# Nanobody substitutions against an MmpS family membrane protein

The target is an MmpS family membrane protein from Streptomyces.

Target sequence: MTIHDPHRPGEGMVTFRVTGQGVDDLTYAVQAPGDSGSEEQVTRPELPWFVVTEARGVGAMPMLTLTLDGPDAYAECEILTDGAPAVRGTVHGPAATAVFMARAAAS

Starting nanobody, numbered sequentially along the chain: EVQLVESGGRLVRTGGSLRLSCAASGRTSSIKTMGWFRQAPGKEREVVAAINTDFLIMWHADFVKGRFTISRDNAKNTVYLQMNSLKPEDTAVYYCAAGEGDGSVDDWDYWGQGTQVTVSS

Here is the predicted structure of the unmutated complex.
């Protein structure tokens, strides 16, 4: 699959992906205008982990927070918006909290 | 070819606050990640907080939970570490670091000289 899927009827779709080991907890949400916000928490997610969710409205801001615990803990997180990579990064432990946020320059 | 200059380290009292700054110069267009490490006497250097300069990726070590916050300048070449509720255990040399690549934070290519933070009891 190329990075350009010419048929993307669900442009309001967000994919969160987390790989690695030693992730103790994660929370993800997509904040959209006119939405009071909601977040989903996953305790001790089985890795690799992913979810596809909806982002309705312009200016949606996907956000994922995860915690790492352990001497060899690390996580790679990707957030895809409309099927295209928007953020990718690796964080490591042994004890840390990371926030991943995917959005274009907006406020 | 990237230079990092830290500033803001000094002596403060327990419970005080301090803001560290790190300015990057040179060929900064290749920098994807900036962060803060610290090294206390007799301990190994440890990550404190880091941020991706093109994307909003932030991470903080648990030992600073809620007390330190990393942020970036809208102009992209400066990161800050706001340090609140300081404790004597925070005494260390704080180093700014920067990495190239695809946004991974395990590639720290450039390091500053360090700025001393001392927290008195």
């Amino acid at each position: 699959m190329t990075i350009h899927d010419p048929h993307r009827p669900g442009e309001g779709m967000v994919t969160f992906r987390v790989t690695g080991q030693g992730v103790d907890d994660l929370t993800y949400a997509v904040q959209a205008p006119g939405d009071s916000g909601s977040e989903e928490q996953v305790t001790r997610p089985e890795l690799p982990w992913f979810v596809v969710t909806e982002a309705r409205g312009v200016g949606a801001m996907p956000m994922l927070t995860l915690t790492l615990d352990g001497p060899d803990a690390y996580a790679e997180c990707e957030i895809l918006t409309d099927g295209a990579p928007a953020v990718r990064g690796t964080v490591h432990g042994p004890a840390a909290t990371a926030v991943f946020m995917a959005r274009a320059a907006a406020s | 070819e990237v230079q990092l200059v830290e500033s803001g380290g000094r002596l403060v009292r327990t419970g005080g606050s301090l803001r560290l700054s790190c300015a990057a110069s040179g060929r900064t267009s290749s920098i994807k990640t900036m962060g803060w490490f610290r090294q206390a006497p007799g301990k190994e250097r440890e990550v404190v907080a880091a941020i991706n300069t093109d994307f909003l990726i932030m991470w903080h070590a648990d030992f600073v939970k809620g007390r330190f916050t990393i942020s970036r300048d809208n102009a992209k070449n400066t990161v800050y570490l706001q340090m609140n509720s300081l404790k004597p255990e925070d005494t260390a040399v704080y180093y700014c670091a920067a990495g190239e690549g695809d946004g991974s934070v395990d590639d720290w290519d450039y390091w500053g000289q360090g700025t001393q933070v001392t927290v008195s009891s």

All structures and outcomes here are computed predictions, and none has been tested in the laboratory.

1. What do Asp102Ile and Ser104Thr do together in the binder's CDR3 loop? The pair is computed to be unfavorable, so the starting design remains the running best. Beforehand, Asp102 has no steady partner, and Ser104 only grazes target Arg88, Gly89 and Thr90. The mutant cannot be placed reliably on the target. Both new side chains branch close to the backbone and may restrict the loop's shape, but neither can be blamed alone.

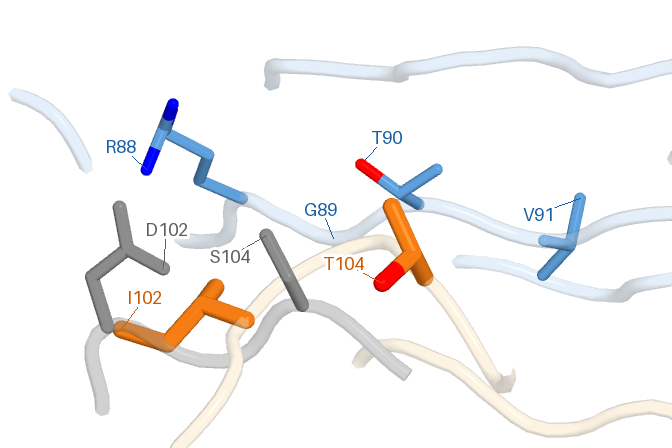
Asp102Ile and Ser104Thr are laid onto the earlier design's pose, with old side chains in gray, new ones in orange, and target Arg88, Gly89, Thr90 and Val91 in blue. These views use one predicted model apiece and draw its polar contacts as dashes; the text goes by what most predictions agree on, which may be fewer bonds.

2. How does Gly103Val, in the same loop, fare? It is computed to be strongly favorable and becomes the running best. Gly103 lightly touches target Arg88 and Gly89, whereas Val103 brushes Thr90, Val91 and His92, farther along that strand. Such faint contacts hardly explain so large a gain. Valine adds a small nonpolar surface and limits backbone freedom, which may help the loop settle in its new position.

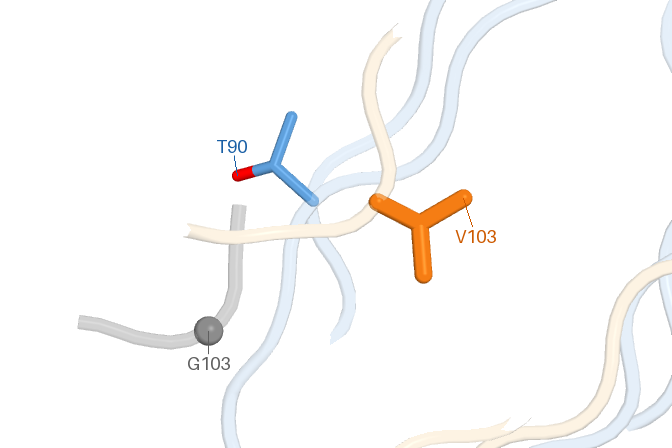
Gly103Val appears beside target Thr90, with the old binder laid onto the new pose.

3. With Val103 in place, what follows from Ile57Ser and Trp59Thr in CDR2? This mutant is computed to be strongly unfavorable and is set aside. In the running best, Ile57 rests against target Val87 and Phe100, while Trp59 lies on Val91 and Ala96 and hydrogen bonds to the backbone of His92. No dependable pose emerges after the change. Small polar side chains probably cover this hydrophobic surface poorly, although their separate effects are unknown.

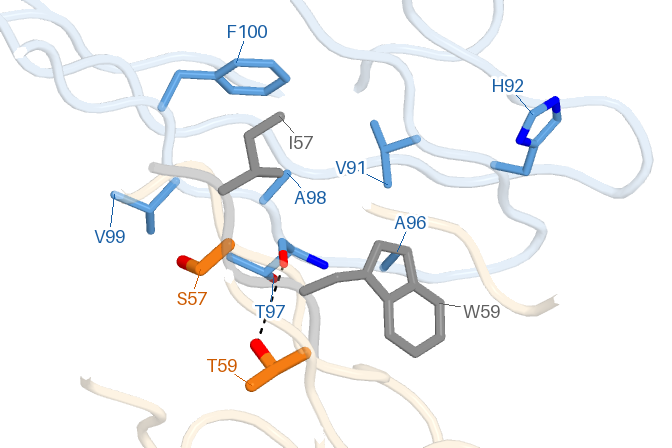
Trp59Thr and Ile57Ser are shown with target Val91, His92, Ala96, Thr97, Ala98, Val99 and Phe100.

4. What is the effect of Ser104Gly in CDR3? The substitution is computed to be favorable, and it joins Val103 in the running best. Serine and glycine alike only skim target His92, but the neighboring binder residue Val105 now packs against that histidine. The benefit may be indirect, with a flexible glycine letting the loop bring another side chain to the target.

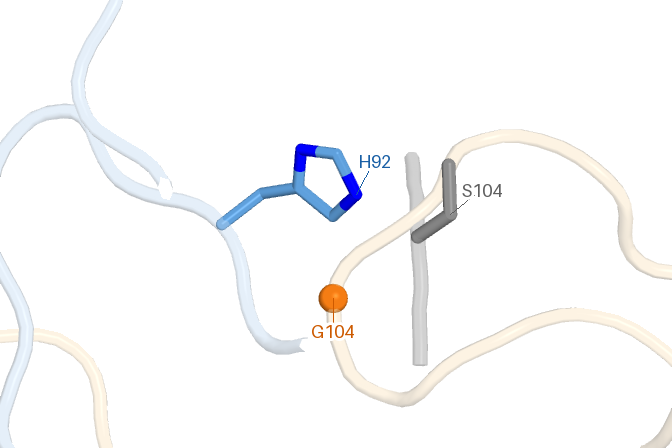
Ser104Gly is shown next to target His92.

5. How does the design respond to Leu56Val in CDR2 with Gly104His in CDR3? The combination is computed to be strongly unfavorable, and neither change is kept. Leu56 had packed against target Met101 and shared a backbone hydrogen bond with it, while Gly104 had just reached target His92. The mutant's placement is too uncertain to give contacts. A shorter side chain at 56 could lose packing, and a bulky one at 104 could hinder the loop's turn.

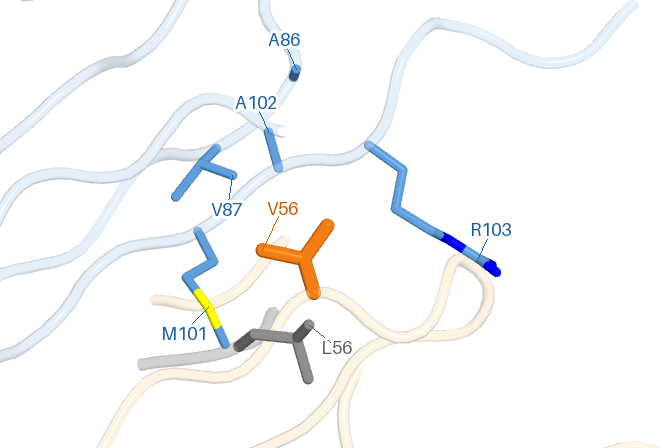
Leu56Val is shown among target Ala86, Val87, Met101, Ala102 and Arg103.

6. Does Phe55Tyr, which adds a hydroxyl to a CDR2 ring, change anything? It is computed to be about neutral, and the running best keeps Phe55. Phenylalanine sits against target Ala86 and Val87, whereas tyrosine makes only glancing contact with target Arg103. Binder Leu56 takes up packing on Val87, which may make up for the ring's departure.

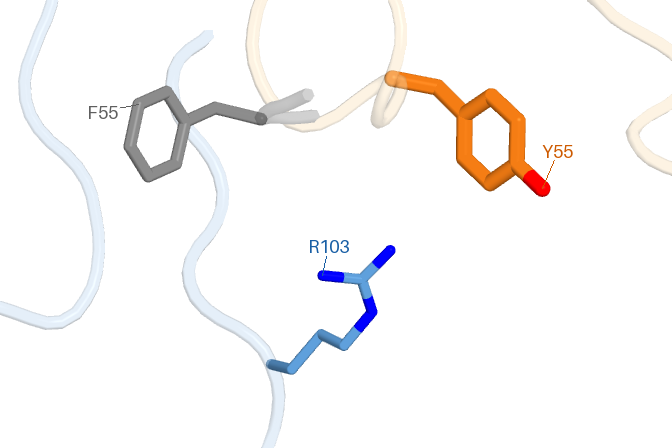
Phe55Tyr appears near target Arg103, with the old binder laid onto the new pose.

7. What happens when Trp59Phe exchanges one aromatic side chain for another in CDR2? The exchange is computed to be strongly unfavorable, so Trp59 stays. Tryptophan covers target Val91 and Ala96 and donates a hydrogen bond to the His92 backbone, while the mutant has no trustworthy pose. Phenylalanine is smaller and lacks the ring NH. Either a poorer fit or the missing bond could contribute, and this result does not show that the bond is essential.

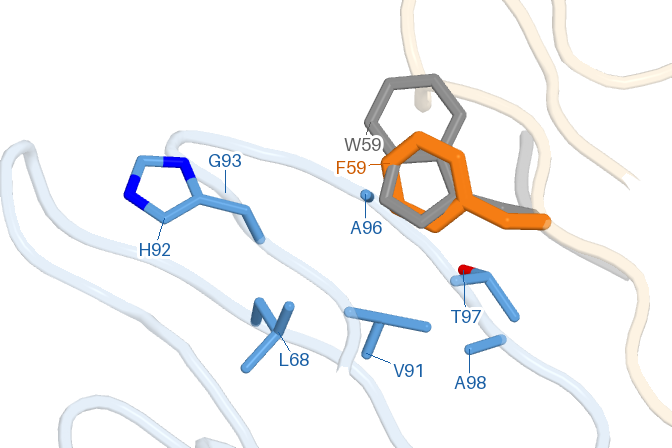
Trp59Phe is shown with target Leu68, Val91, His92, Gly93, Ala96, Thr97 and Ala98.

8. What comes of pairing Leu56Phe in CDR2 with Asp102Leu in CDR3? Together they are computed to be strongly unfavorable, and the running best is unchanged. Phe56 keeps both the backbone hydrogen bond and the packing that leucine has with target Met101. Asp102 by now packs against target Thr90, which Leu102 scarcely reaches. That small loss does not readily account for the size of the drop, and either substitution could be responsible.

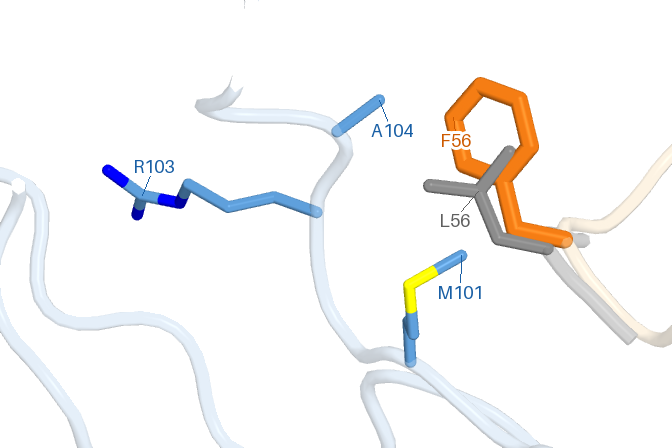
Leu56Phe is shown with target Met101, Arg103 and Ala104.

9. And if Leu56Phe comes with Met58Asp, also in CDR2? This pair is computed to be strongly unfavorable and is dropped. In the running best, Leu56 and Met58 pair through their backbones with target Met101 and Val99, respectively, and pack against the same residues. The mutant finds no convincing placement. Aspartate would put a charge beside nonpolar Val99 and generally suits strand pairing poorly, though Phe56 may share the blame.

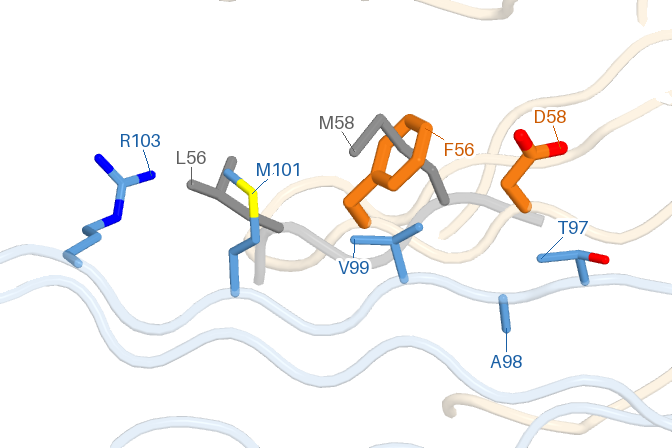
Leu56Phe and Met58Asp are laid onto the earlier design's pose beside target Thr97, Ala98, Val99, Met101 and Arg103.

10. How do Phe55Ser in CDR2 and Val105Gly in CDR3 perform? They are computed to be favorable, giving a running best with Ser55, Val103, Gly104 and Gly105. Phe55's packing on target Ala86 and Val87 gives way to a faint touch between Ser55 and Met101, and binder Leu56 shifts its packing from Met101 to Val87. Gly105 only grazes target His92, where Val105 had packed, but binder Asp102 now lies against that histidine and hydrogen bonds to it. The smaller residues may make room for their neighbors, although neither earns the credit alone.

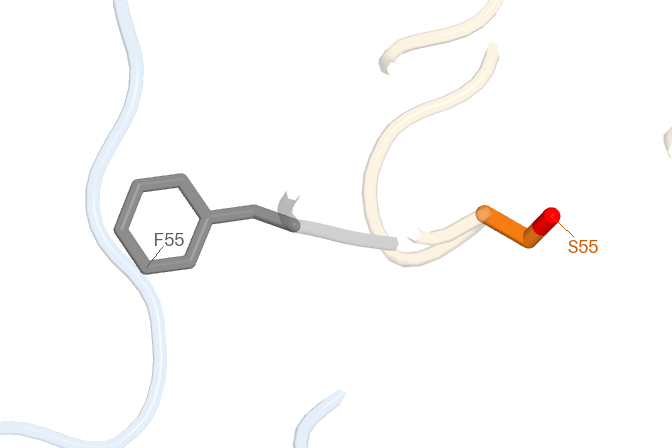
Phe55Ser is shown with the old binder laid onto the new pose and no target residue close enough to draw.

11. What results from Met58Trp in CDR2 together with Asp102Leu in CDR3? The mutant is computed to be strongly unfavorable and is not carried forward. Trp58 preserves methionine's backbone bond to target Val99 and its packing on Val99 and Met101. Leu102 still lies against target Thr90 and His92 but cannot make aspartate's hydrogen bond to the histidine. Losing that polar partner is a plausible cost, though the bulk of tryptophan cannot be ruled out.

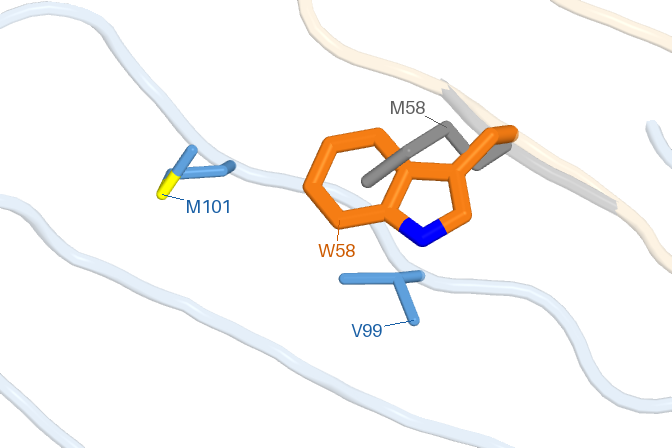
Met58Trp is shown with target Val99 and Met101.

12. Where does Trp59Ser in CDR2 leave the design? This substitution is computed to be strongly unfavorable, and tryptophan is retained. Packing on target Val91 and Ala96 and the bond to the His92 backbone are replaced by slight contacts with Ala96, Thr97 and Ala98. Binder Met58 also loses its packing on Val99, and Asp102 loses its hold on His92, although Leu56 regains packing on Met101. Serine seems too small to fill this site, and the effect appears to spread to both loops.

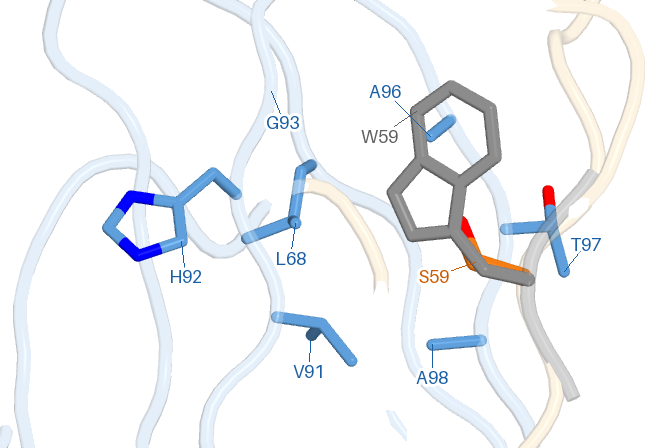
Trp59Ser is shown with target Leu68, Val91, His92, Gly93, Ala96, Thr97 and Ala98.

13. What about Met58His alone in CDR2? It is computed to make little difference, so Met58 remains. Histidine keeps the backbone hydrogen bond with target Val99 and the packing on Met101, but no longer packs against Val99. Binder Leu56 adds packing on Met101. This suggests that backbone pairing at position 58 matters more than the exact side-chain contact with Val99.

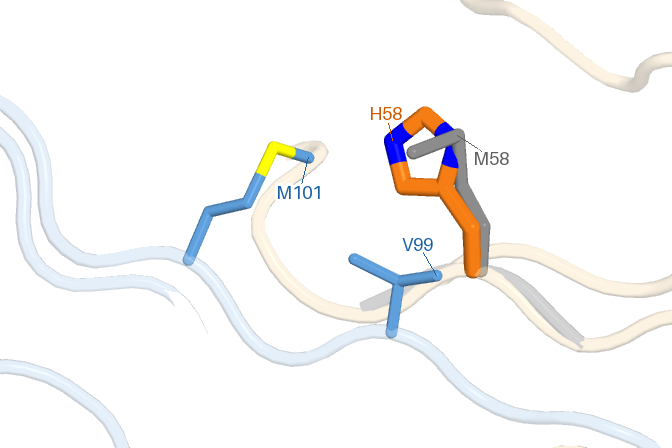
Met58His is shown beside target Val99 and Met101.

14. How do Ser55Lys in CDR2 and Gly105Ser in CDR3 compare with the running best? They are computed to be unfavorable, and both are left behind. Where Ser55 had brushed target Met101, Lys55 hydrogen bonds to the backbone of target Arg88. Ser105, like glycine, hardly touches His92. Meanwhile binder Leu56 moves its packing from Val87 to Met101, and Asp102 loses its bond and packing with His92. The new bond apparently fails to repay these rearrangements, which either substitution might cause.

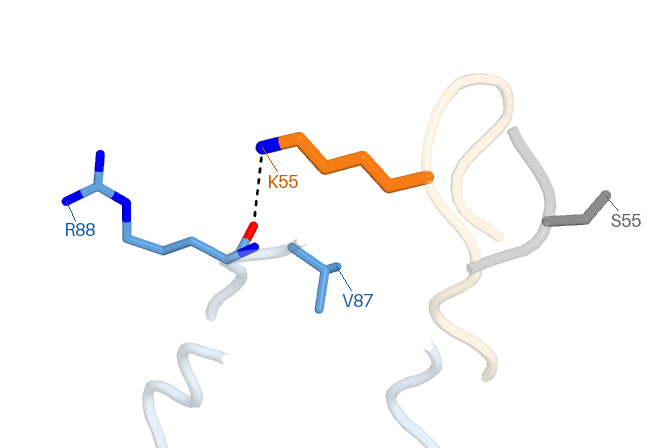
Ser55Lys appears with target Val87 and Arg88, with the old binder laid onto the new pose.

15. What does Leu56Gly do in CDR2? Removing this side chain is computed to be strongly unfavorable, and Leu56 is kept. Leucine leans on target Val87 and pairs through its backbone with Met101. Glycine holds no consistent contact, and the binder adopts a different pose. Since glycine could in principle form the same backbone bond, the leucine side chain probably helps hold this stretch in register.

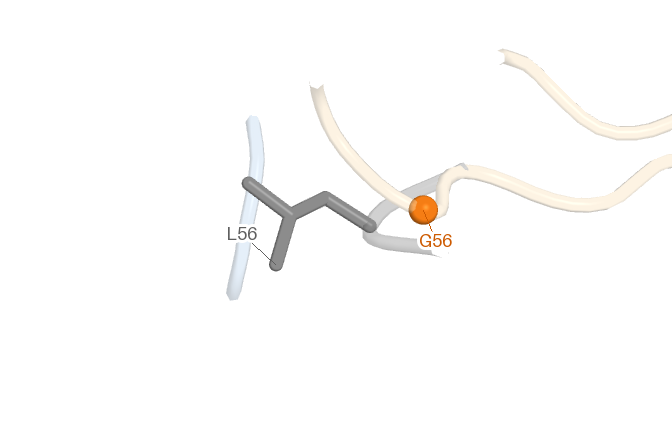
Leu56Gly is shown with the old binder laid onto the new pose and no target residue near enough to draw.

16. What is the outcome of Met58Leu and Trp59Leu, side by side in CDR2? The pair is computed to be roughly neutral, and the running best stands. Leu58 keeps the backbone bond to target Val99 but loses methionine's packing on Val99 and Met101. Leu59 still covers Val91 and Ala96, without tryptophan's bond to His92. Elsewhere, binder Val103 gains backbone hydrogen bonds with target Thr90 and His92, and Leu56 packs on Met101. These gains may offset the losses, so tryptophan is replaceable at least in this combination.

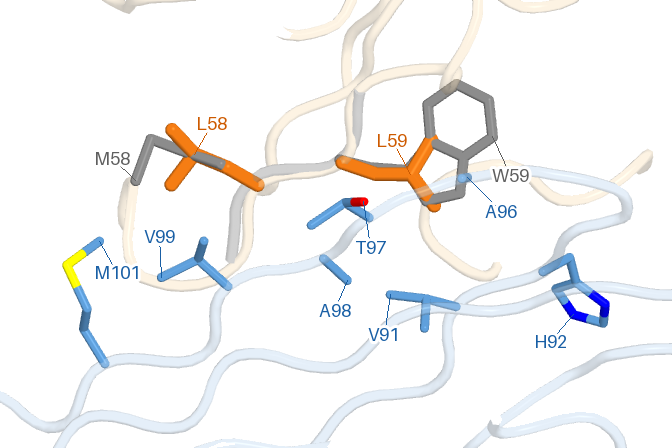
Trp59Leu and Met58Leu are shown with target Val91, His92, Ala96, Thr97, Ala98, Val99 and Met101.

17. How does Gly104Thr in CDR3 turn out? It is computed to be unfavorable, so glycine stays. Gly104 only skims target His92 and Gly93, whereas Thr104 hydrogen bonds through its backbone to His92 and through its side chain to that residue's backbone. Binder Leu56 gains packing on Met101, but Asp102 loses both its bond and its packing with His92. Threonine may be displacing a more useful partner for the histidine or restricting the loop's turn.

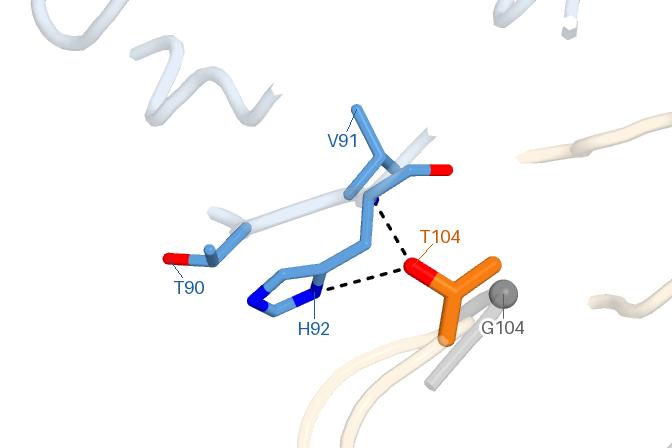
Gly104Thr is shown with target Thr90, Val91 and His92.

The best design overall is mutant 10, which carries Phe55Ser, Gly103Val, Ser104Gly and Val105Gly. Relative to the start it is computed to be strongly favorable, and its interface is predicted with confidence.

Final sequence: EVQLVESGGRLVRTGGSLRLSCAASGRTSSIKTMGWFRQAPGKEREVVAAINTDSLIMWHADFVKGRFTISRDNAKNTVYLQMNSLKPEDTAVYYCAAGEGDVGGDDWDYWGQGTQVTVSS

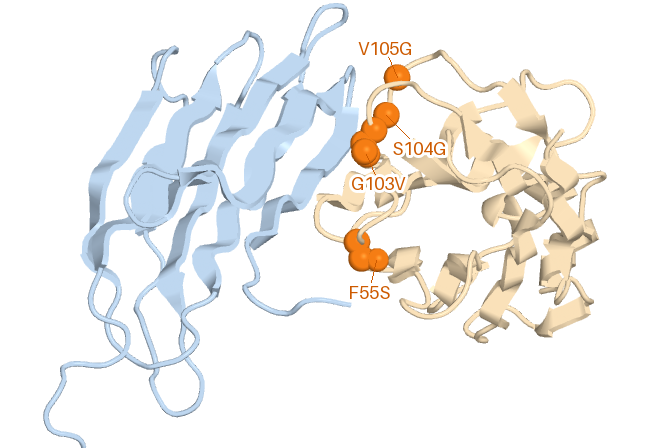
The whole final complex is shown with the target in pale blue, the binder in pale orange and the side chains that differ from the start as orange spheres.

Against this target, the predictions favor a binder that pairs with the strand running from Ala95 to Met101. Binder Leu56, Met58, His60 and Asp62 form backbone hydrogen bonds with target Met101, Val99, Thr97 and Ala95, respectively. In the framework, Asp62 also bonds to target Ala96 and Thr97, and Lys65 rests on Thr97, though no mutant tests these positions.

Along CDR2, the predictions favor leucine at 56 against target Val87 and tryptophan at 59 over Val91 and Ala96. Leucine at 59 is comparable when paired with Leu58, but phenylalanine fares badly, so shape seems to matter as well as hydrophobicity. Ile57 covers target Val87 and Phe100, though it is never varied alone. Position 58 accepts methionine or histidine, and position 55 needs no aromatic ring.

In CDR3, they favor valine at 103 against target Val91, glycines at 104 and 105 (the latter together with Ser55), and an aspartate at 102 that can reach target His92. They argue against glycine at 56, serine or phenylalanine at 59, and threonine at 104. Hydrophobic replacements at 102, valine or phenylalanine at 56, and aspartate or tryptophan at 58 also look risky, although that evidence comes only from paired substitutions.